# An antibody Fv against a Shimazuella alba EthD domain protein

The target was an EthD domain-containing protein from Shimazuella alba, and the sequence used may be one domain of it. The site lay mainly on a helical stretch, with a few residues from neighbouring strands.

Target sequence: MIKSVIIYKNVENSDAFKQFYLHEILPRVKNITGIIGINITNILQQIREDVIPSIRGVQFIIELYFESEQTMNEVAHTFECQELMTIMKNEAPGEVTSLLGRQNTYTNSRQKFLYAPRWDNE

Starting Fv: VH: EVQLVESGGGVVQPGRSLRLSCAASGFDFDDYNMHWVRQAPGKGPEWVAVIIPWVGLTHSADSVKGRFTISRDNSFNTLYLQMNSLGPEDTAVYYCARLYVGSSGKRKLMFFDFWGQGTLVTVSS VL: QSVLTQPPSVSGAPGQRVTISCTGSSSNIGAGFSVHWYQQLPGRAPKLLIFDNDERPSGVPDRFSGSKSGTSASLAITGLQTEDEAYYYCQSYDKSLLGMVFGGGTKVTVL

Predicted complex (target, then binder):
């Protein structure tokens, strides 16, 4: 599984970011065939602030999931995906960067973790 | 002021390689999809390649696929086109161009808002 | 192999109106992708003239106007002037080709 990791830092208005996610990002993601999932993480605190200065002020992490590198390449060249990426980078509050990663998942067969986002009460 | 300045064009023999550069200034280069577009003498523009900044992905026109490689260096705000196995059909003025993408209601917008001056590549024996 | 079809040339006298057609298909203009127009003066790079079918960038005179209907678009030049002698290209996006598509260009000649 391939994922794009979009990291937002120094977001001046956290509530404005949540509205941006809910109204601009999430609806567009739902309409893009080939993006198989999206996660958002709201950073509660930075536990060790003096180790990696470049992560200081990170508040939100958005992850977009793709089945394969080939699927991601095909999706990334569509109008809808190029528009989404432009919005996520140029219209978001705060500073943004991105990483591309390969995800390998291990699950403990004895336990399941079932979570809804805390603000997912829309 | 947005500026795009291409360089590296010249006269080359068939089968040879050439590397084009495009120096960008006046905007946040890291934020934009950048393209190469070429124009053969007496012809309309032909899209060549794109590089998408956030994922580092590239896509090329079928006519140059496997021969041309687009790349970028964000530290120097520079776009590159590596052109291999050049033939006479590759003779053109090569432009770098900045993409605008967005929507207005149901209308979908994808166009080049800024172009460089171009650099001429001539492939002849 | 222009995906969008334009007439190769149009001409008019100073002060007249000329129009340039741009014909696409259901995979580009007909799929909701707006038409954009570029002016290319002799020896110069193309420059954005009209975007989003009918919008003018700052600095483009209002004698240039665009329209779109169905799978086709049109650029109109009213009050034709000698400096309008140039090549004009329409452009859109094609969802089947996953790429930007151009017309072959129209030379405007001022008589």
């Amino acid at each position: 599984m391939i994922k794009s990791v979009i990291i937002y830092k120094n977001v001046e208005n956290s509530d404005a970011f949540k509205q941006f996610y809910l109204h601009e990002i999430l609806p567009r993601v739902k309409n893009i065939t080939g993006i198989i999932g999206i996660n958002i993480t709201n950073i509660l605190q930075q536990i060790r602030e003096d180790v990696i200065p470049s992560i200081r002020g990170v508040q939100f992490i958005i992850e977009l999931y793709f089945e394969s590198e080939q699927t991601m390449n095909e999706v990334a060249h569509t109008f809808e995906c190029q528009e989404l990426m432009t919005i996520m980078k140029n219209e978001a509050p705060g500073e943004v960067t991105s990483l591309l990663g390969r995800q390998n998942t291990y699950t403990n067969s004895r336990q399941k973790f079932l979570y809804a986002p805390r603000w997912d009460n829309e | 002021e947005v500026q795009l300045v291409e360089s590296g064009g010249g006269v080359v023999q068939p089968g040879r390689s050439l590397r084009l550069s495009c120096a960008a200034s006046g905007f946040d280069f890291d934020d934009y999809n950048m393209h190469w577009v070429r124009q053969a003498p007496g012809k309309g523009p032909e899209w060549v390649a794109v590089i998408i900044p956030w994922v580092g992905l590239t896509h090329s026109a079928d006519s140059v696929k496997g021969r041309f490689t687009i790349s970028r260096d964000n530290s120097f705000n520079t776009l590159y086109l590596q052109m291999n196995s050049l033939g006479p059909e590759d003779t053109a003025v090569y432009y770098c161009a900045r993409l605008y993408v967005g929507s207005s209601g149901k209308r979908k917008l994808m166009f080049f808002d800024f172009w460089g001056q171009g650099t001429l590549v001539t492939v002849s024996s | 192999q222009s995906v969008l079809t334009q007439p190769p040339s149009v001409s008019g006298a100073p002060g007249q109106r000329v129009t340039i057609s741009c014909t696409g298909s259901s995979s580009n203009i007909g799929a909701g992708f707006s038409v954009h127009w570029y002016q290319q003066l002799p020896g110069r790079a193309p420059k954005l003239l009209i975007f989003d079918n009918d919008e003018r960038p700052s600095g483009v005179p209002d004698r240039f106007s665009g329209s779109k209907s169905g799978t086709s678009a049109s650029l109109a030049i009213t009050g034709l002037q000698t400096e309008d002698e140039a090549y004009y290209y329409c452009q859109s996006y094609d969802k089947s080709l996953l790429g930007m598509v151009f017309g072959g260009g129209t030379k405007v000649t001022v008589l």

All structures and outcomes here were computed, so each change in binding is a prediction and none was measured. Numbering runs sequentially along each chain shown and follows no antibody scheme. Binder residues are marked heavy or light, and all others belong to the target.

In the starting model, heavy CDR-H2 lay across the helices and reached the strand residue S98. Heavy V101, heavy K108, heavy M110, light F33 and light Y93 surrounded target F79. Nearby, heavy K108 formed a salt bridge with E80, while heavy N33 and heavy S103 hydrogen-bonded to Q82 and E83, respectively.

## The CDR-H2 tip and the surroundings of target F79

Candidate 1, heavy V55F + light Y93F, came out ahead of the start in the prediction. Heavy V55 had only grazed L100, whereas phenylalanine packed against S4, M72, A76 and M85, plausibly filling a mostly nonpolar hollow that valine was too short to occupy. Without the tyrosine hydroxyl, light F93 lost a hydrogen bond to the H77 backbone, and it only brushed H77 and F79. Light L98 gained contact with T78. Neither edit was tested alone, and both were carried into the working design.

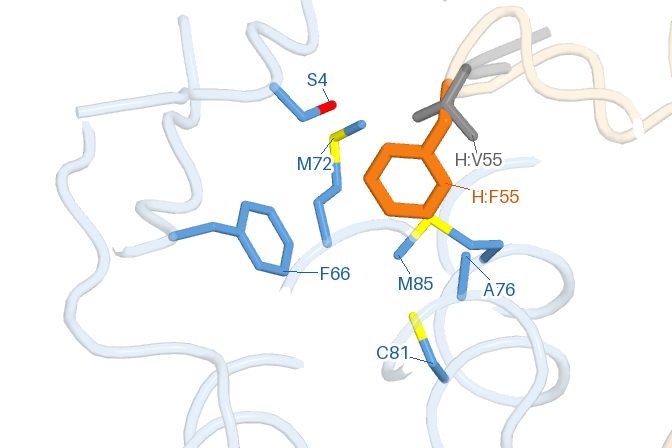
Heavy V55F is shown near target S4, F66, M72, A76, C81 and M85, with the old side chain gray, the new one orange and target residues blue. These views use one predicted model apiece and draw its polar contacts as dashes; the text goes by what most predictions agree on, which may be fewer bonds.

Candidate 2, heavy L57P + heavy V101P + heavy S104R + heavy M110L, had much weaker predicted binding than the working design. Heavy L57 had rested on M72, heavy V101 on F79, Q82 and E83, and heavy M110 on F79, while heavy S104 had no stable partner. The candidate could not be placed reliably, so its contacts were unknown. Proline restricts the backbone and removes an amide hydrogen, which may have distorted either contacting loop.

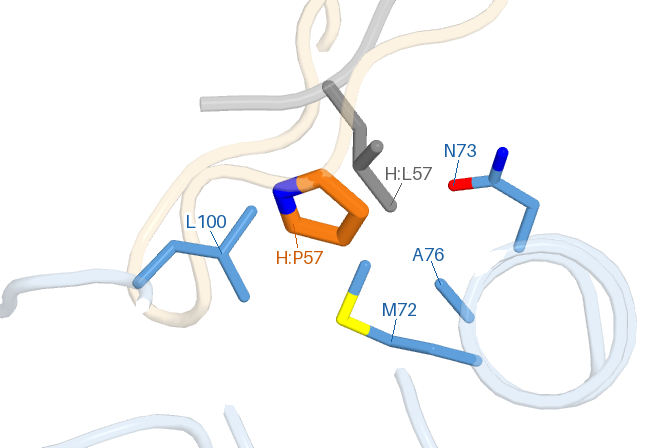
Heavy L57P is shown with target M72, N73, A76 and L100.

Candidate 3, heavy K108R + light L98F, was expected to hurt considerably. The lysine had laid its chain on F79 and paired its charge with E80, and the leucine had packed against H77 and T78. No dependable complex emerged. Both replacements keep their chemical class but add bulk, so crowding was one possible cause.

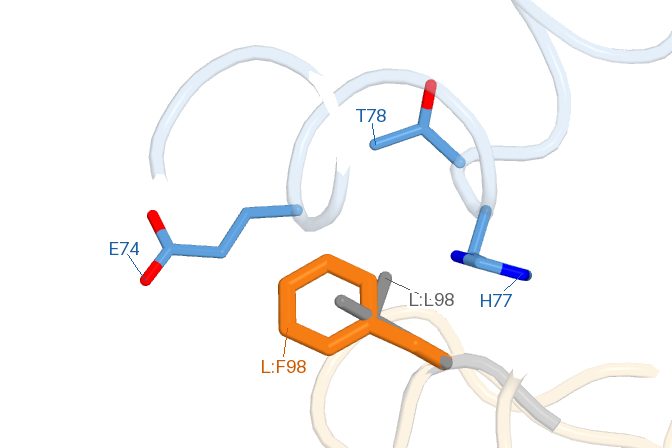
Light L98F is shown with target E74, H77 and T78.

With heavy D30I + light F33A, candidate 4 fell far behind in the prediction. Heavy D30 had made no lasting contact, but light F33 had been part of the wall around F79. Cutting that ring back to a methyl group could have left F79 less covered, although the modelled placement was too uncertain to show it.

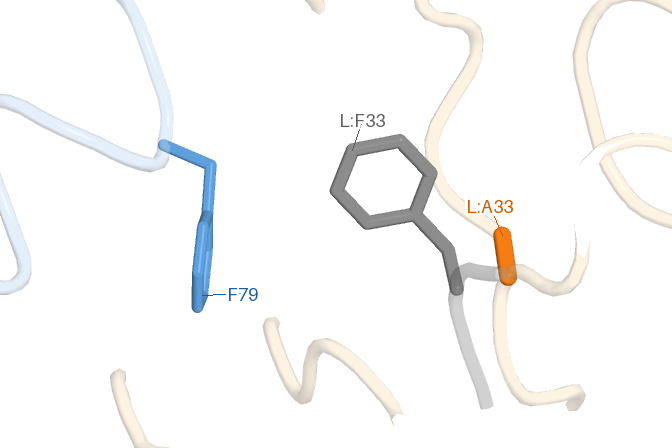
Light F33A is shown beside target F79.

## The heavy loops along target Q82 to K89

Candidate 5, heavy D30S + heavy P53A + heavy L99M + heavy S103D, was predicted to be very harmful. Heavy D30 and heavy P53 had lacked steady contacts, heavy L99 had skimmed Q82, and heavy S103 had hydrogen-bonded to E83. An aspartate there might repel the glutamate, and losing the proline might loosen CDR-H2. There was no trustworthy structure against which to check either idea.

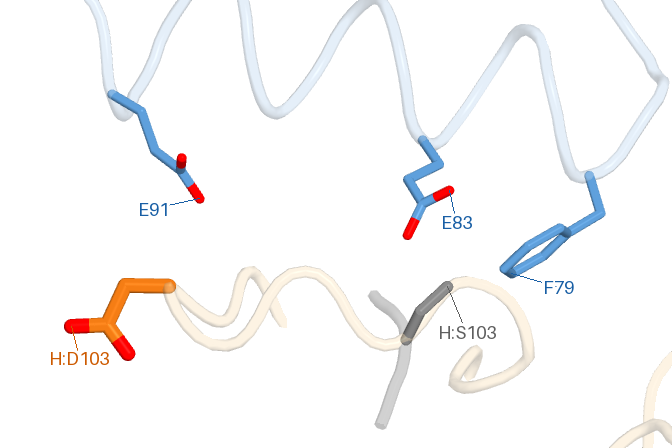
Heavy S103D, laid onto the earlier design's pose, is shown with target F79, E83 and E91.

Predicted binding was weaker for candidate 6, heavy L99I + heavy S103T. Isoleucine lost the leucine's faint contact with Q82, while threonine kept the hydrogen bond to E83. Heavy M110 gained packing on Q82, as did light F93 on F79. These contacts did not explain the decline.

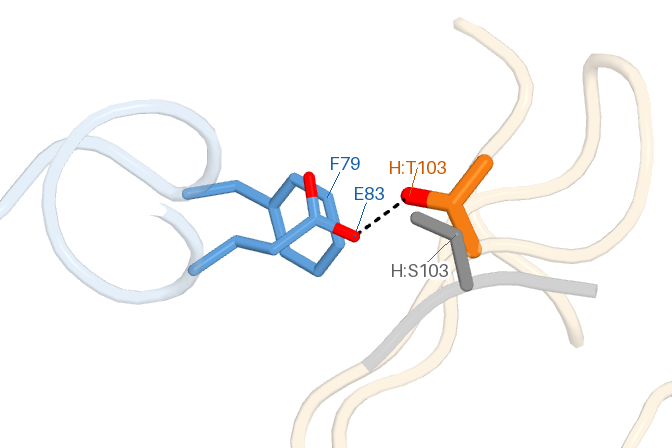
Heavy S103T is shown with target F79 and E83.

Candidate 7, heavy F55L + heavy V101P, came out far behind in the prediction, leaving candidate 1 as the working design. The phenylalanine had spanned S4, M72, A76 and M85, and the valine had covered F79, Q82 and E83. Where their replacements sat remained unresolved. Leucine may have filled the hollow less well, and the proline, shared with candidate 2, may have reshaped CDR-H3.

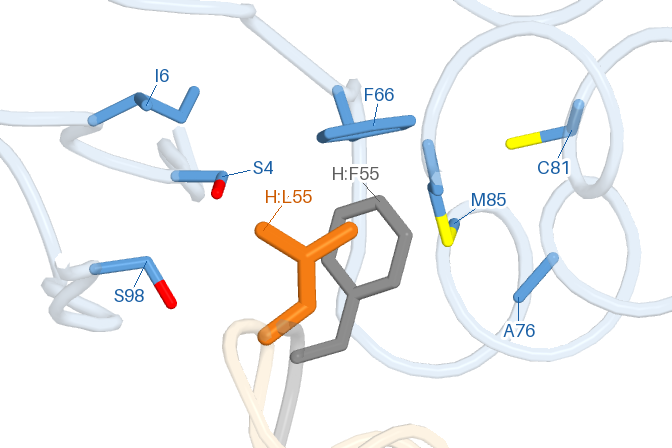
Heavy F55L is shown among target S4, I6, F66, A76, C81, M85 and S98.

For candidate 8, heavy F29I + heavy W54H + heavy F112L + light M100E, predicted binding was stronger. Heavy W54 had packed against I6, M85, M88, K89 and V96, with a backbone hydrogen bond to S98. The smaller, more polar histidine sat on M85 and T86 and hydrogen-bonded to T86. The other edited positions had no steady target contact before or after.

CDR-H1 also gained contacts: heavy D30 formed a salt bridge with K89, and heavy D31 a hydrogen bond with N90. In exchange, heavy L57 left M72, heavy H59 left H77, and heavy S103 lost its bond to E83. Removing the bulky indole may have let the aspartates approach their partners, though the other edits could have shifted the loops too. All four were carried forward in the new working design.

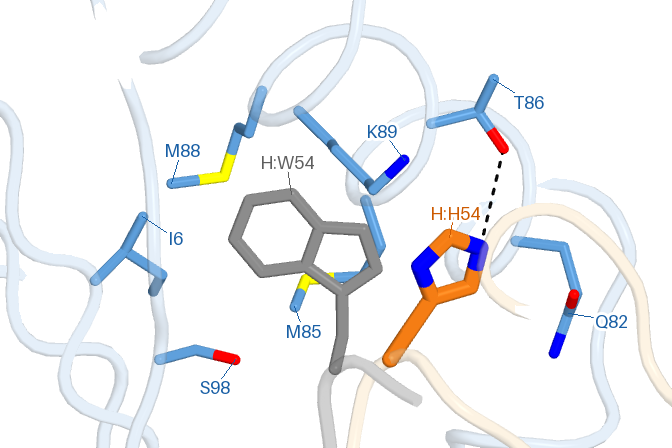
Heavy W54H is shown with target I6, Q82, M85, T86, M88, K89 and S98.

## The light-chain edge and the heavy-chain centre

Candidate 9, light S34Y + light L98F, was expected to hurt greatly relative to candidate 8. Light S34 had no regular partner, and light L98 by then rested on E74. The added rings may have been hard to accommodate, but the prediction settled on no clear binding arrangement.

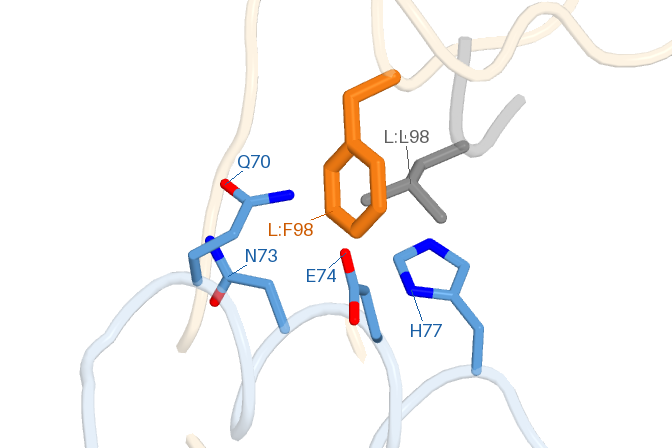
Light L98F is shown with target Q70, N73, E74 and H77.

Candidate 10 combined heavy I29F + heavy H54W + heavy K108R + light F93Y and came out far behind in the prediction. Tryptophan gave up the T86 hydrogen bond, recovered its broad packing and backbone bond to S98, and bonded to the M85 backbone. Arginine kept the lysine's contacts with F79 and E80, light Y93 stayed on H77, and heavy F29 made no steady contact. Heavy L57 regained M72, while heavy N33 lost its hydrogen bond to Q82. The lost polar contacts may have mattered more than the wider packing.

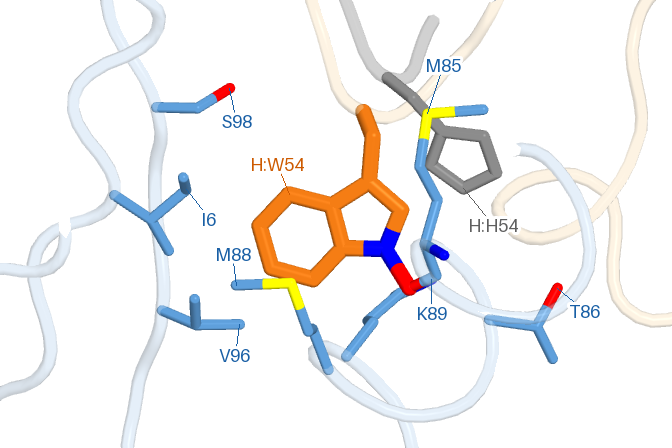
Heavy H54W is shown with target I6, M85, T86, M88, K89, V96 and S98.

Predicted binding was much weaker for candidate 11, heavy F55Y + heavy L57N + heavy V101L + heavy G102N. In the working design, heavy F55 nestled among S4, F66, M72, A76, C81 and M85. Heavy L57 lay on N73, heavy V101 on F79 and Q82, and heavy G102 just reached F79. The new contacts could not be modelled with confidence. Burying a hydroxyl in a largely nonpolar hollow could have been costly, as could enlarging two residues beside F79.

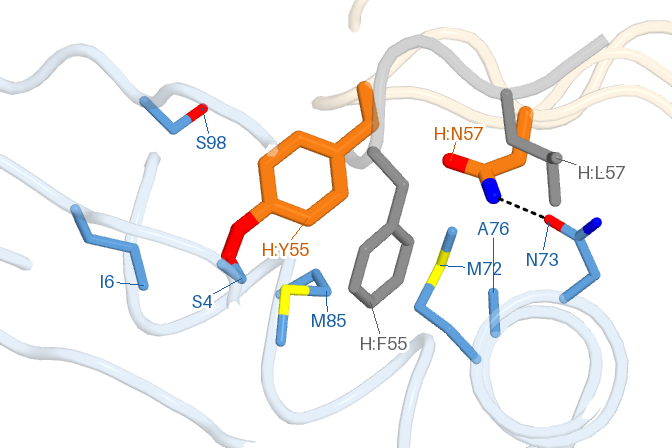
Heavy F55Y + heavy L57N are shown with target S4, I6, M72, N73, A76, M85 and S98.

Candidate 12, heavy H54W + heavy F55V + heavy K108N + light F93Y, was predicted to be strongly harmful. Valine retained only M85 of the phenylalanine's partners, and the neutral asparagine stayed on F79 but lost the E80 salt bridge. Tryptophan packed on M85, T86 and K89, with a backbone bond to S98 in place of the T86 hydrogen bond. Light Y93 added a hydrogen bond to H77, heavy I52 shifted from H77 to M85, and heavy D31 lost its bond to N90. The emptier hollow and missing charge pair were both plausible costs.

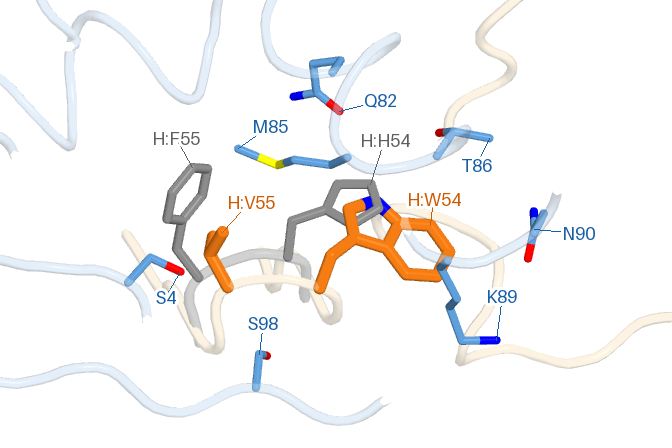
Heavy H54W + heavy F55V are shown with target S4, Q82, M85, T86, K89, N90 and S98.

With light F93Y + light L98F, candidate 13 landed far behind in the prediction. Tyrosine kept the packing on H77 and added a hydrogen bond to it. Light F98 spread over Q70, N73, E74 and H77, where leucine had packed only on E74. Across the interface, however, heavy H54 lost its hydrogen bond to T86. Extra bulk on the light side may have shifted the Fv, since the local contacts alone did not account for the result.

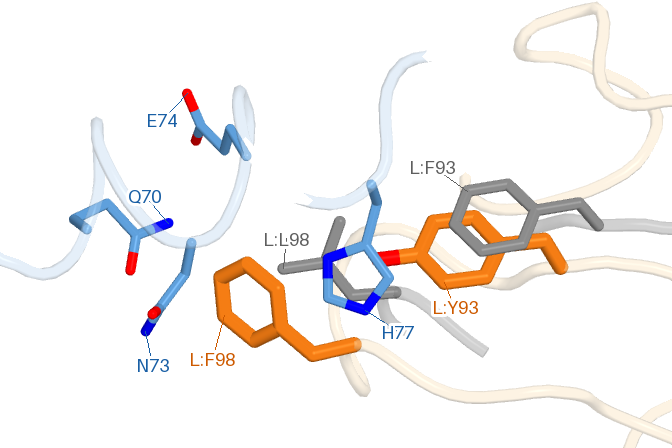
Light L98F + light F93Y are shown with target Q70, N73, E74 and H77.

Candidate 14, heavy H54W + heavy G102S, was expected to hurt substantially. Tryptophan again exchanged the T86 hydrogen bond for broad packing and the backbone bond to S98. Serine brushed F79, as glycine had, and also E83. Heavy L57 gained M72 and heavy M110 gained Q82, but heavy D30 lost its salt bridge to K89 and heavy D31 its bond to N90. Here the indole may have displaced CDR-H1, although that loop kept these contacts in candidate 10, and losing a flexible glycine could also have contributed.

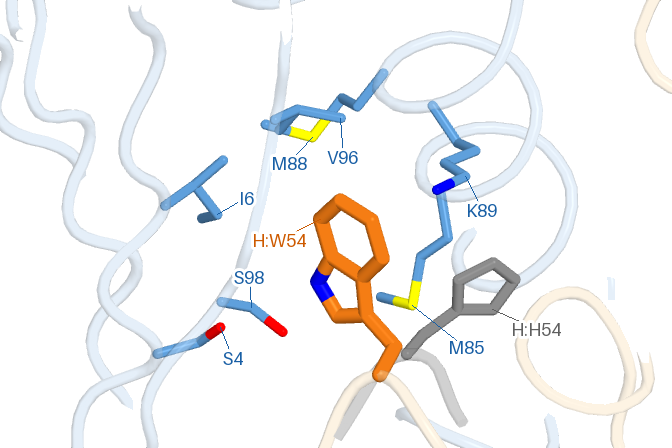
Heavy H54W is shown with target S4, I6, M85, M88, K89, V96 and S98.

## The whole interface

The best design was candidate 8, carrying heavy F29I + heavy W54H + heavy V55F + heavy F112L + light Y93F + light M100E. Its predicted binding was far stronger than the start's, and its interface was modelled with moderate confidence.

Final Fv: VH: EVQLVESGGGVVQPGRSLRLSCAASGFDIDDYNMHWVRQAPGKGPEWVAVIIPHFGLTHSADSVKGRFTISRDNSFNTLYLQMNSLGPEDTAVYYCARLYVGSSGKRKLMFLDFWGQGTLVTVSS VL: QSVLTQPPSVSGAPGQRVTISCTGSSSNIGAGFSVHWYQQLPGRAPKLLIFDNDERPSGVPDRFSGSKSGTSASLAITGLQTEDEAYYYCQSFDKSLLGEVFGGGTKVTVL

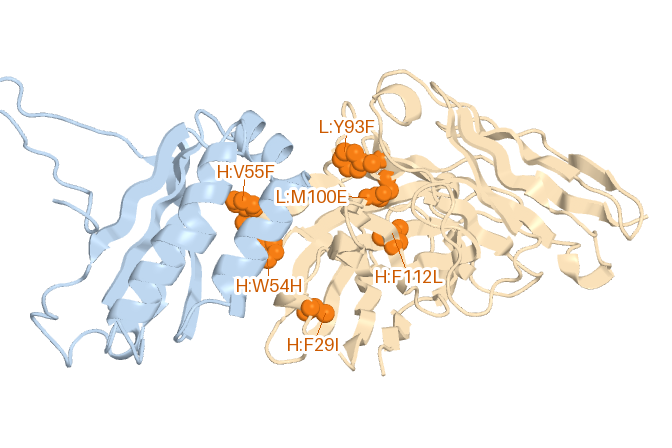
The whole final complex is shown with the target pale blue, the binder pale orange and the side chains that differ from the start as orange spheres.

Every candidate combined several edits, so preferences at single positions remain inferences. At the centre, the predictions favored a nonpolar aromatic ring, heavy F55, in the hollow lined by F66, M72, A76, C81 and M85, and beside it a compact polar ring, heavy H54, bonding to T86. Around F79 they favored heavy V101 and heavy M110, along with heavy K108, whose lysine offered both packing and a charge for E80. Acidic heavy D30 and heavy D31 paired with K89, with hydrogen bonds from heavy D31 to N90 and heavy N33 to Q82. Hydrophobic residues covered the rest: heavy I52 on A76 and H77, heavy L57 on N73, light F93 on H77 and light L98 on E74.

The predictions disfavored combinations that replaced heavy F55 or heavy K108, restored heavy W54 or light Y93, introduced light F98, put proline at heavy 57 or heavy 101, or enlarged heavy G102. Added contact was a poor guide by itself, since the larger rings at heavy 54 and light 98 reached more of the target in candidates whose predicted binding was much weaker.